The target is the DUF38 domain-containing protein from Caenorhabditis remanei.

Target sequence: MEYKEVEKAEMRRMMDSDQWKEGKRFEFSGGPQFPVSIDNLAHLDSFRVDMKTLTNADLVMIRDILLKSTNISFGDFYMIHPIRLSDASKVFGSLNSVNSIIVKHPNPMFKFKISIDRRHFYIEKVSC

Starting minibinder: MSLEFIGIPFPSEKIKERRKKAILRFLSRNRKLPKDSKIKVSLSPKKAKFFPGILDLNVEIDGKLINLLAFFSEEGGNPTVKINETPLPKQ

Computed backbone of the complex, before any changes:
């Protein structure tokens, strides 16, 4: 079994556990890119994961996760091959005057701020 | 601040220090830690069986308990770190 297949199996076993389902803060760094769907991050309060890049499909999935989220306060996708914030605006909406994107949420008490700093795609919950 | 492993064996002091640093980095990135914080890390008594290399850890930070599910890999020269934190339900 190749290294990537072993790591996928270990991640799947972790994600079947009660500890994962009740998890709050997750970090996957220092090695290969996050090997499973980013849907698996939706229940967390905060996360930091390494990615090869963020495709349009990934961005649409992130948008859909954020619109349904009650828990996420922080996200950090480290990209080996970064995208520009202008590429993300095609999915999330227009840039504002501070070079970020505000993503409205059905709950009017908060919104999400998206920014890119070098290779990091940041998601931050902001109170209204 | 200090981190002490309680009852956990390590193959070497080098591996112990690497894992200590990885845990401290995770904790400090996800919370404010006073400079004089005392952190104790032990194996969880729960029977959460995983592949070798996955550690189910009880972590006490200044008396407050959390759970970390941690995997450390030394392959490729740079350690891979996967840490999942859950609050323990103890009140």
């Amino acid at each position: 079994m190749e290294y990537k297949e072993v790591e996928k199996a270990e991640m799947r076993r972790m994600m079947d556990s009660d500890q994962w389902k009740e998890g709050k803060r997750f970090e996957f760094s220092g090695g290969p890119q996050f090997p499973v769907s980013i849907d698996n991050l939706a229940h967390l309060d905060s996360f930091r994961v390494d990615m090869k890049t963020l495709t349009n499909a990934d961005l649409v999935m992130i948008r859909d996760i954020l619109l349904k989220s009650t828990n996420i306060s922080f996200g950090d996708f480290y990209m080996i091959h970064p995208i520009r914030l202008s590429d993300a605006s095609k999915v999330f909406g227009s840039l504002n005057s501070v070079n970020s994107i505000i993503v409205k949420h059905p709950n009017p008490m908060f919104k999400f701020k998206i920014s890119i700093d070098r290779r990091h795609f940041y998601i931050e919950k902001v109170s209204c | 601040m200090s981190l002490e492993f309680i009852g956990i064996p390590f193959p070497s002091e080098k591996i112990k220090e690497r894992r200590k640093k990885a845990i401290l980095r995770f904790l400090s990135r996800n919370r404010k830690l006073p400079k004089d914080s005392k952190i104790k890390v032990s194996l969880s008594p729960k029977k959460a069986k995983f592949f070798p290399g996955i550690l189910d850890l009880n972590v006490e930070i200044d008396g407050k308990l959390i759970n970390l599910l941690a995997f450390f890999s030394e392959e490729g020269g740079n350690p891979t770190v996967k840490i999942n934190e859950t609050p323990l339900p103890k009140q």

All structures and rankings here are computed rather than measured, so any statement about binding is a prediction.

## Variant 1: S73→F, E85→Y

With S73→F and E85→Y, the binder ranks lower than the starting design. Binder S73 only grazes target Y3, but E85 forms backbone hydrogen bonds with target K24 and R25 and a salt bridge to that arginine. Tyrosine cannot supply the charge, a plausible cost, though the variant has no reliable pose to inspect.

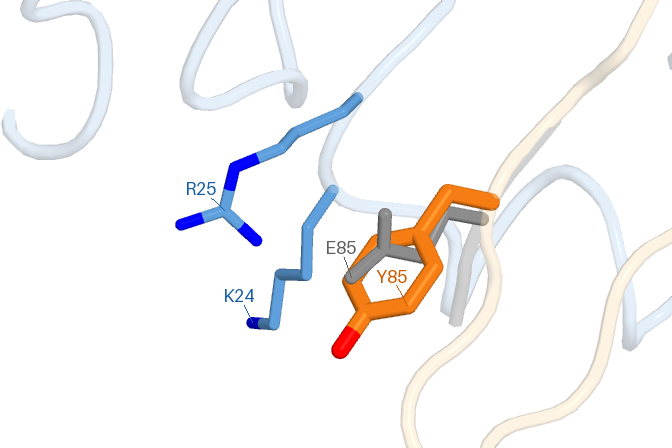
E85→Y near target K24 and R25, with the old side chain gray, the new one orange and target residues blue. In every panel, a dashed line is a polar contact in that particular model; the description keeps to bonds found in a majority of the models.

## Variant 2: N84→D, E85→L

Pairing N84→D with E85→L lowers the rank and leaves the binder's placement uncertain. In the parent sequence, N84 hydrogen-bonds to the backbone of target Q19 and rests against target W20. Aspartate would put a charge beside that ring, while leucine gives up the salt bridge to target R25. Either could hurt.

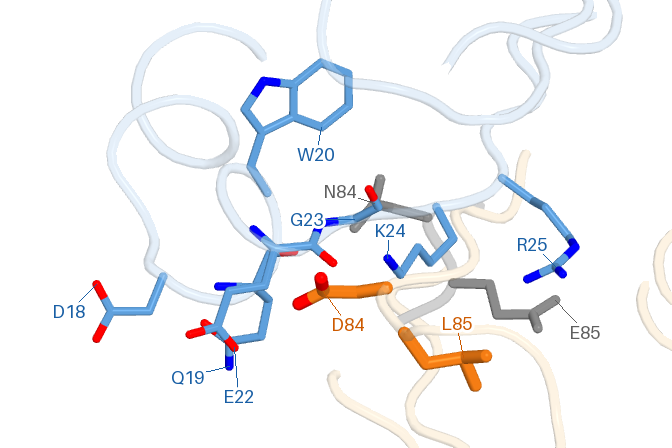
N84→D and E85→L laid onto the parent's pose, near target Q19, W20, K24 and R25.

## Variant 3: F26→G, R29→M

The variant carrying F26→G and R29→M ranks far lower, with no dependable docking. Binder F26 lies across target R25, F26 and E27, and binder R29 pairs with target E27. Glycine removes the aromatic surface and may loosen the helix, and methionine removes the charge.

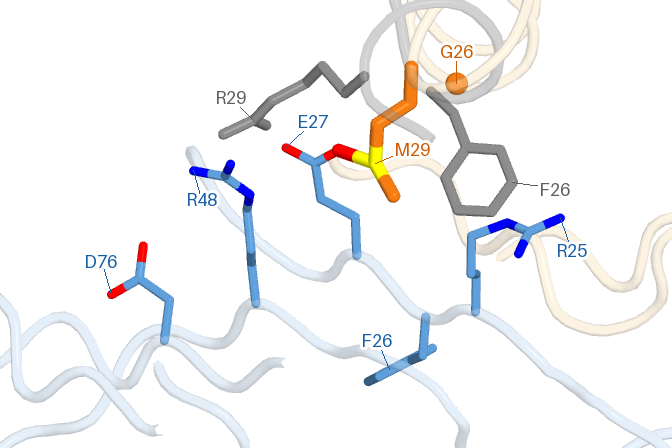
F26→G and R29→M near target R25, F26, E27 and R48.

## Variant 4: K46→Y, L69→Q

K46→Y and L69→Q together rank far higher, and this becomes the parent sequence. Binder position 46 has no lasting target contact before or after. L69 sits against target M14 and Q19; glutamine keeps the M14 contact and adds a hydrogen bond to target S17. Elsewhere, binder I54 settles onto target R13 and M14, and binder K82 gains a salt bridge with target E10. The gain may reflect this wider adjustment, and neither mutation can be credited alone.

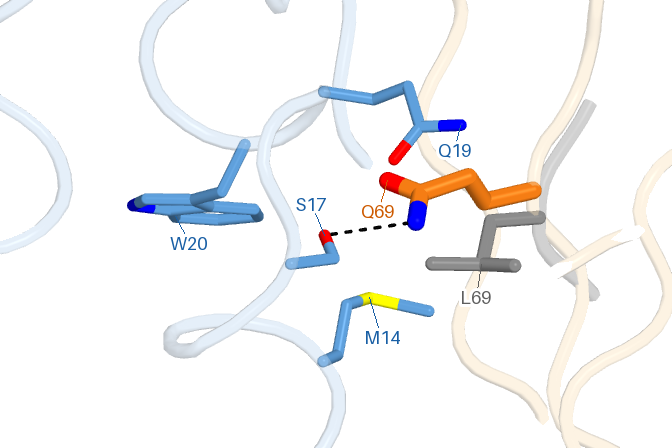
L69→Q near target M14, S17, Q19 and W20.

## Variant 5: R29→K, K49→V

Introducing R29→K and K49→V sends the rank far lower, and no convincing pose emerges. In the parent sequence, binder R29 pairs with target E27 and K49 with target D18. Valine forfeits the latter salt bridge, while lysine keeps its charge but may not reproduce arginine's geometry.

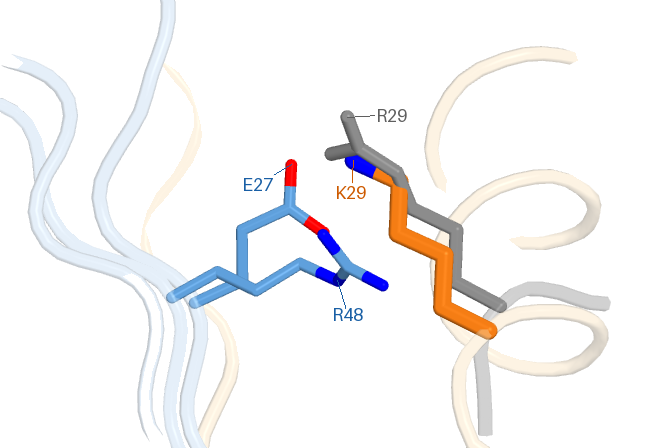
R29→K near target E27 and R48.

## Variant 6: E85→T, T86→S

E85→T with T86→S ranks far lower, and the model cannot place the binder reliably. Threonine suits a strand but cannot replace the salt bridge from binder E85 to target R25. Serine trims a methyl group from binder T86, which touches target Q19. The lost charge looks the likelier cause.

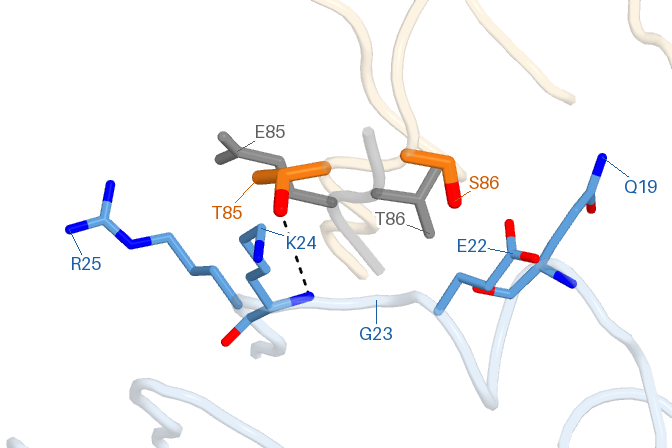
E85→T and T86→S near target Q19, K24 and R25.

## Variant 7: N84→I, P89→K

The combination of N84→I and P89→K ranks higher, and both are carried forward. Binder N84 contacts target W20 and F26; isoleucine keeps these and also reaches target M14 and G23. A branched hydrophobic side chain suits both the strand and this greasy patch. Binder K89 only brushes target E22, where proline had no consistent contact, so I84 is the more plausible contributor.

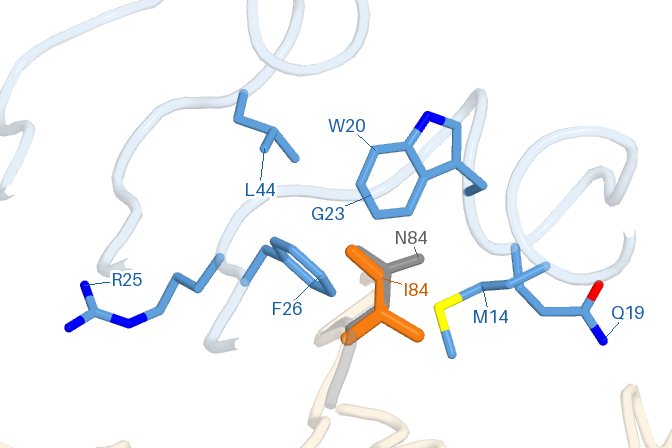
N84→I near target M14, W20, G23 and F26.

## Variant 8: F50→K, I84→R, E85→M, P87→I

Making F50→K, I84→R, E85→M and P87→I at once gives a far lower rank and no trustworthy pose. Charges replace binder F50, which covers target M14, S17 and Q19, and I84, which occupies the hydrophobic patch. The glutamate that pairs with target R25 also goes, as does the proline against target K24. The effects cannot be separated.

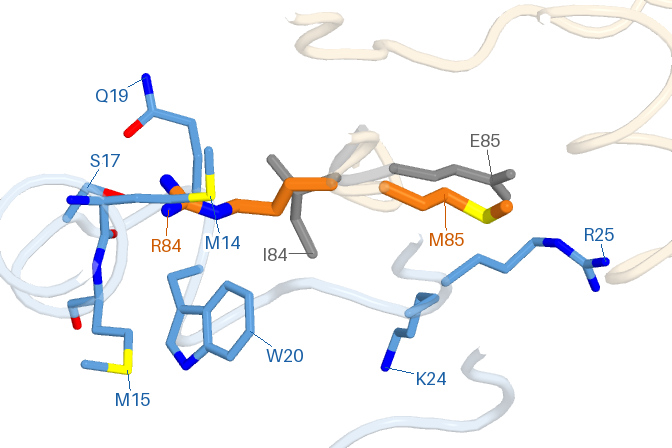
I84→R and E85→M laid onto the parent's pose, near target M14, W20, K24 and R25.

## Variant 9: V81→L, E85→L

The rank is far lower with V81→L and E85→L, and the binding mode is unresolved. Binder V81 touches target E27 and pairs through its backbone with target S29, which leucine could also do. Suspicion again falls on losing the salt bridge between binder E85 and target R25.

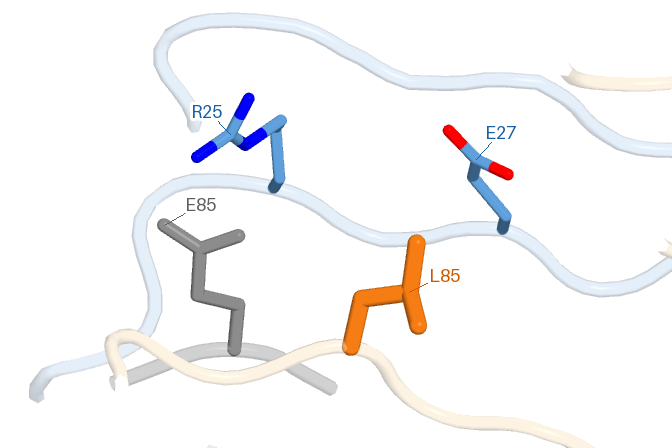
E85→L near target R25 and E27.

## Variant 10: F50→N, V81→P

F50→N plus V81→P ranks far lower. Binder F50 covers target M14, S17 and Q19 and makes a backbone hydrogen bond to target R13, whereas asparagine holds no stable contact. Proline at binder position 81 only skims target E27, F28 and S29, and the backbone pairing with S29 disappears. That fits proline's lack of an amide hydrogen.

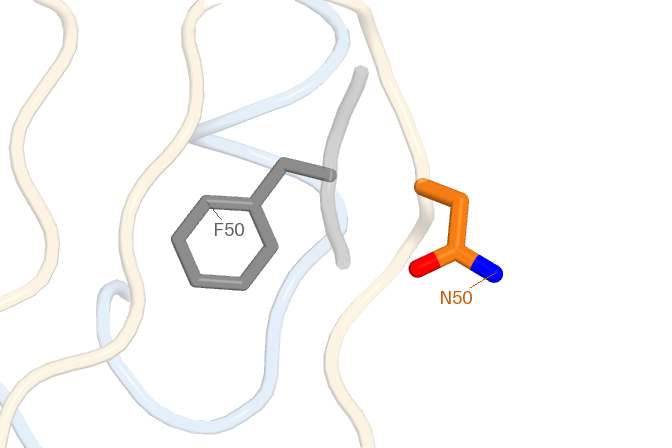
F50→N, with the old binder laid onto the new pose and no target residue close enough to draw.

## Variant 11: R31→Y, Y46→K, F50→M, N78→D

A lower rank follows from R31→Y, Y46→K, F50→M and N78→D. Binder M50 still covers target M14, S17 and Q19 but loses the hydrogen bond to target R13. Y31 makes only glancing contact with target R25, where arginine packed despite the like charge. K46 and D78 lose faint contacts with target Q19 and G30, respectively. Several small losses may add up.

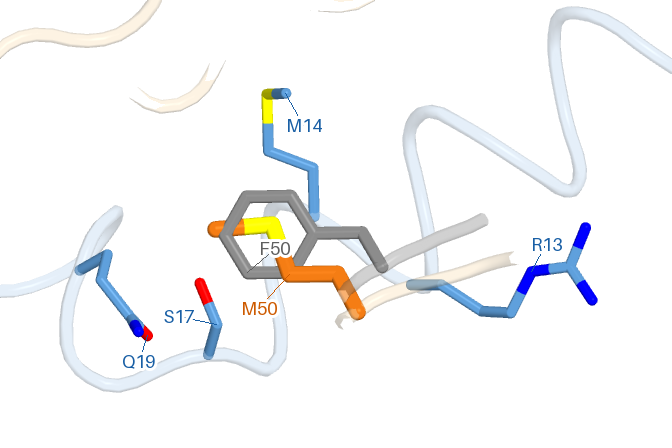
F50→M near target R13, M14, S17 and Q19.

## Variant 12: R29→W, N78→Q, T80→Q, V81→L

With R29→W, N78→Q, T80→Q and V81→L, the rank is about level, so the parent sequence stays. Binder W29 trades arginine's salt bridge with target E27 for a hydrogen bond and lies against target R25, S46, F47, R48 and F74. Both glutamines touch target G30. Binder L81 keeps the backbone pairing with target S29, which supports blaming E85→L in variant 9. Yet binder E85 loses its salt bridge here without a net penalty, so that bridge is not the whole story.

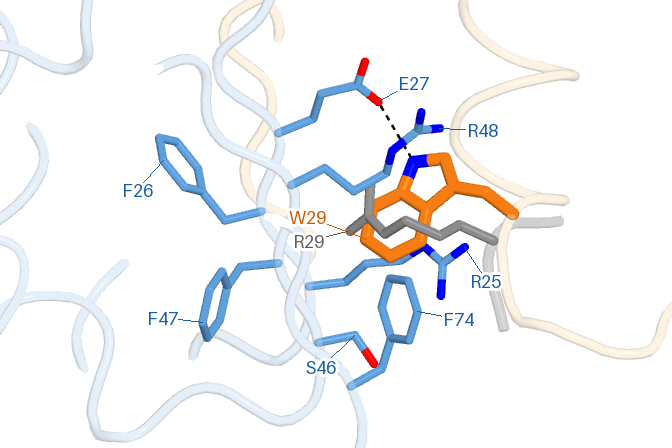
R29→W near target R25, E27, F47, R48 and F74.

## Variant 13: R31→Y, K89→L

R31→Y alongside K89→L ranks far lower. Binder Y31 again scarcely meets target R25, and L89 loses lysine's light contact with target E22. Backbone hydrogen bonds from binder F26 and R29 to target R25 also vanish, as in variant 11. Binder R31 may help position this region, but the contacts do not clearly explain so large a drop.

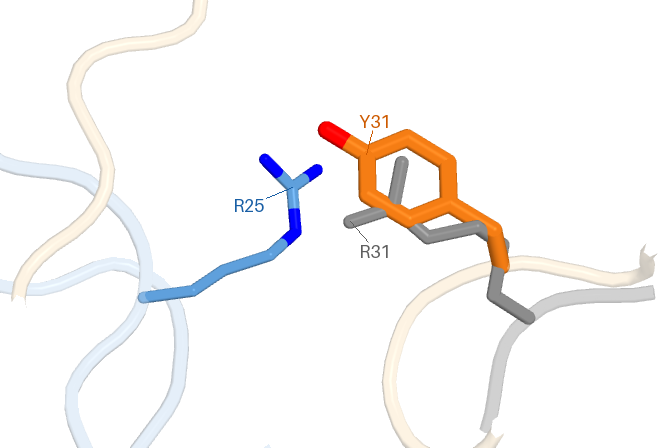
R31→Y near target R25, with the old binder laid onto the new pose.

## Variant 14: R25→H, I83→K

Combining R25→H and I83→K gives a far lower rank, without a credible pose. In the parent sequence, binder R25 only just reaches target E27, while binder I83 pairs with that residue's backbone. Lysine favors strands less than isoleucine and may unsettle the pairing, though the histidine could also contribute.

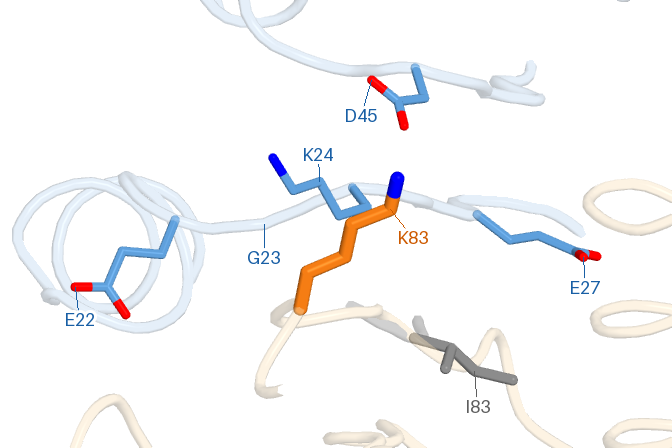
I83→K laid onto the parent's pose, near target K24, E27 and D45.

## Variant 15: Q69→L, E75→K, K82→I, T86→S

Q69→L, E75→K, K82→I and T86→S rank higher as a set and become the parent sequence. Binder K82 forms salt bridges with target E7 and E10 and touches target F28; isoleucine gives up the bridges and nestles against target M14, F26 and F28. Binder Q69 has little contact left by now, and the restored leucine packs against target M14 and Q19. Fuller hydrophobic coverage plausibly outweighs the lost charge pairs.

Binder position 75 stays clear of the target, and S86 touches target Q19 but loses threonine's hydrogen bond to it. Serine's presence here also points toward E85→T as the trouble in variant 6.

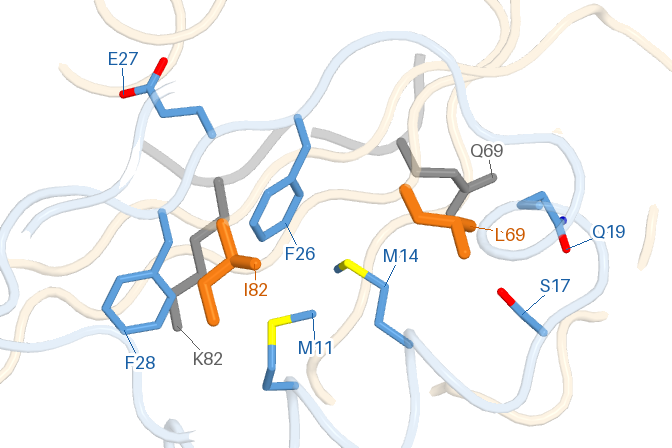
K82→I and Q69→L near target M14, Q19, F26 and F28.

## Variant 16: R29→Y, K89→D

R29→Y with K89→D leaves the rank essentially unchanged, and neither is kept. Binder Y29 loses the salt bridge to target E27 but spreads over target R25, S46, F47, R48 and F74, adding hydrogen bonds to the target backbone. Binder D89 loses lysine's salt bridge with target E22, and E85 loses its bridge to target R25. Gains and losses may cancel.

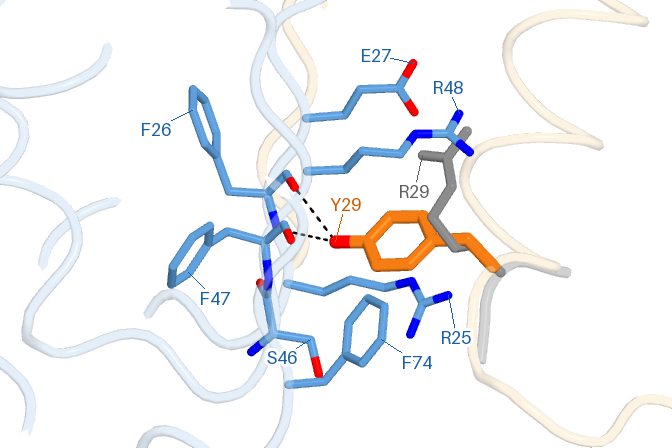
R29→Y near target R25, S46, F47, R48 and F74.

## What the predictions favor

The best design is variant 15: MSLEFIGIPFPSEKIKERRKKAILRFLSRNRKLPKDSKIKVSLSPYKAKFFPGILDLNVEIDGKLINLLAFFSEKGGNPTVIIIESPLKKQ

It ranks far higher than the start, has a confidently predicted interface, and carries K46→Y, E75→K, K82→I, N84→I, T86→S and P89→K.

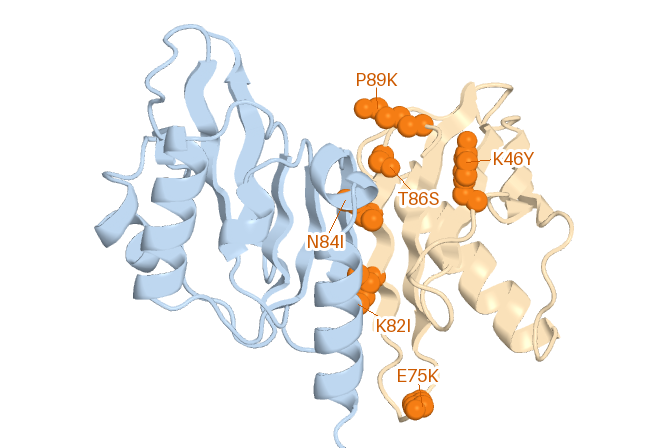
The final complex, with the target pale blue, the binder pale orange and side chains that differ from the start as orange spheres.

The predictions favor a binder strand whose positions 81, 83 and 85 pair with the target backbone from K24 to S29. Isoleucines at binder positions 82 and 84 suit the hydrophobic surface of target M14, W20, F26 and F28, with binder I54 and L69 adding cover over M14. Position 69 also accepts glutamine.

Keep glutamate at binder position 85, facing target R25: every variant replacing it ranks lower, although each has other mutations too. Binder F26, R31 and F50 also look worth keeping. Binder position 29 suits arginine for pairing with target E27, or a large aromatic against target F47, R48 and F74.

The predictions argue against proline at binder position 81, charges at 83 and 84, polar residues at 50, and glycine at 26. Since no mutation is tested alone, these preferences remain inferences.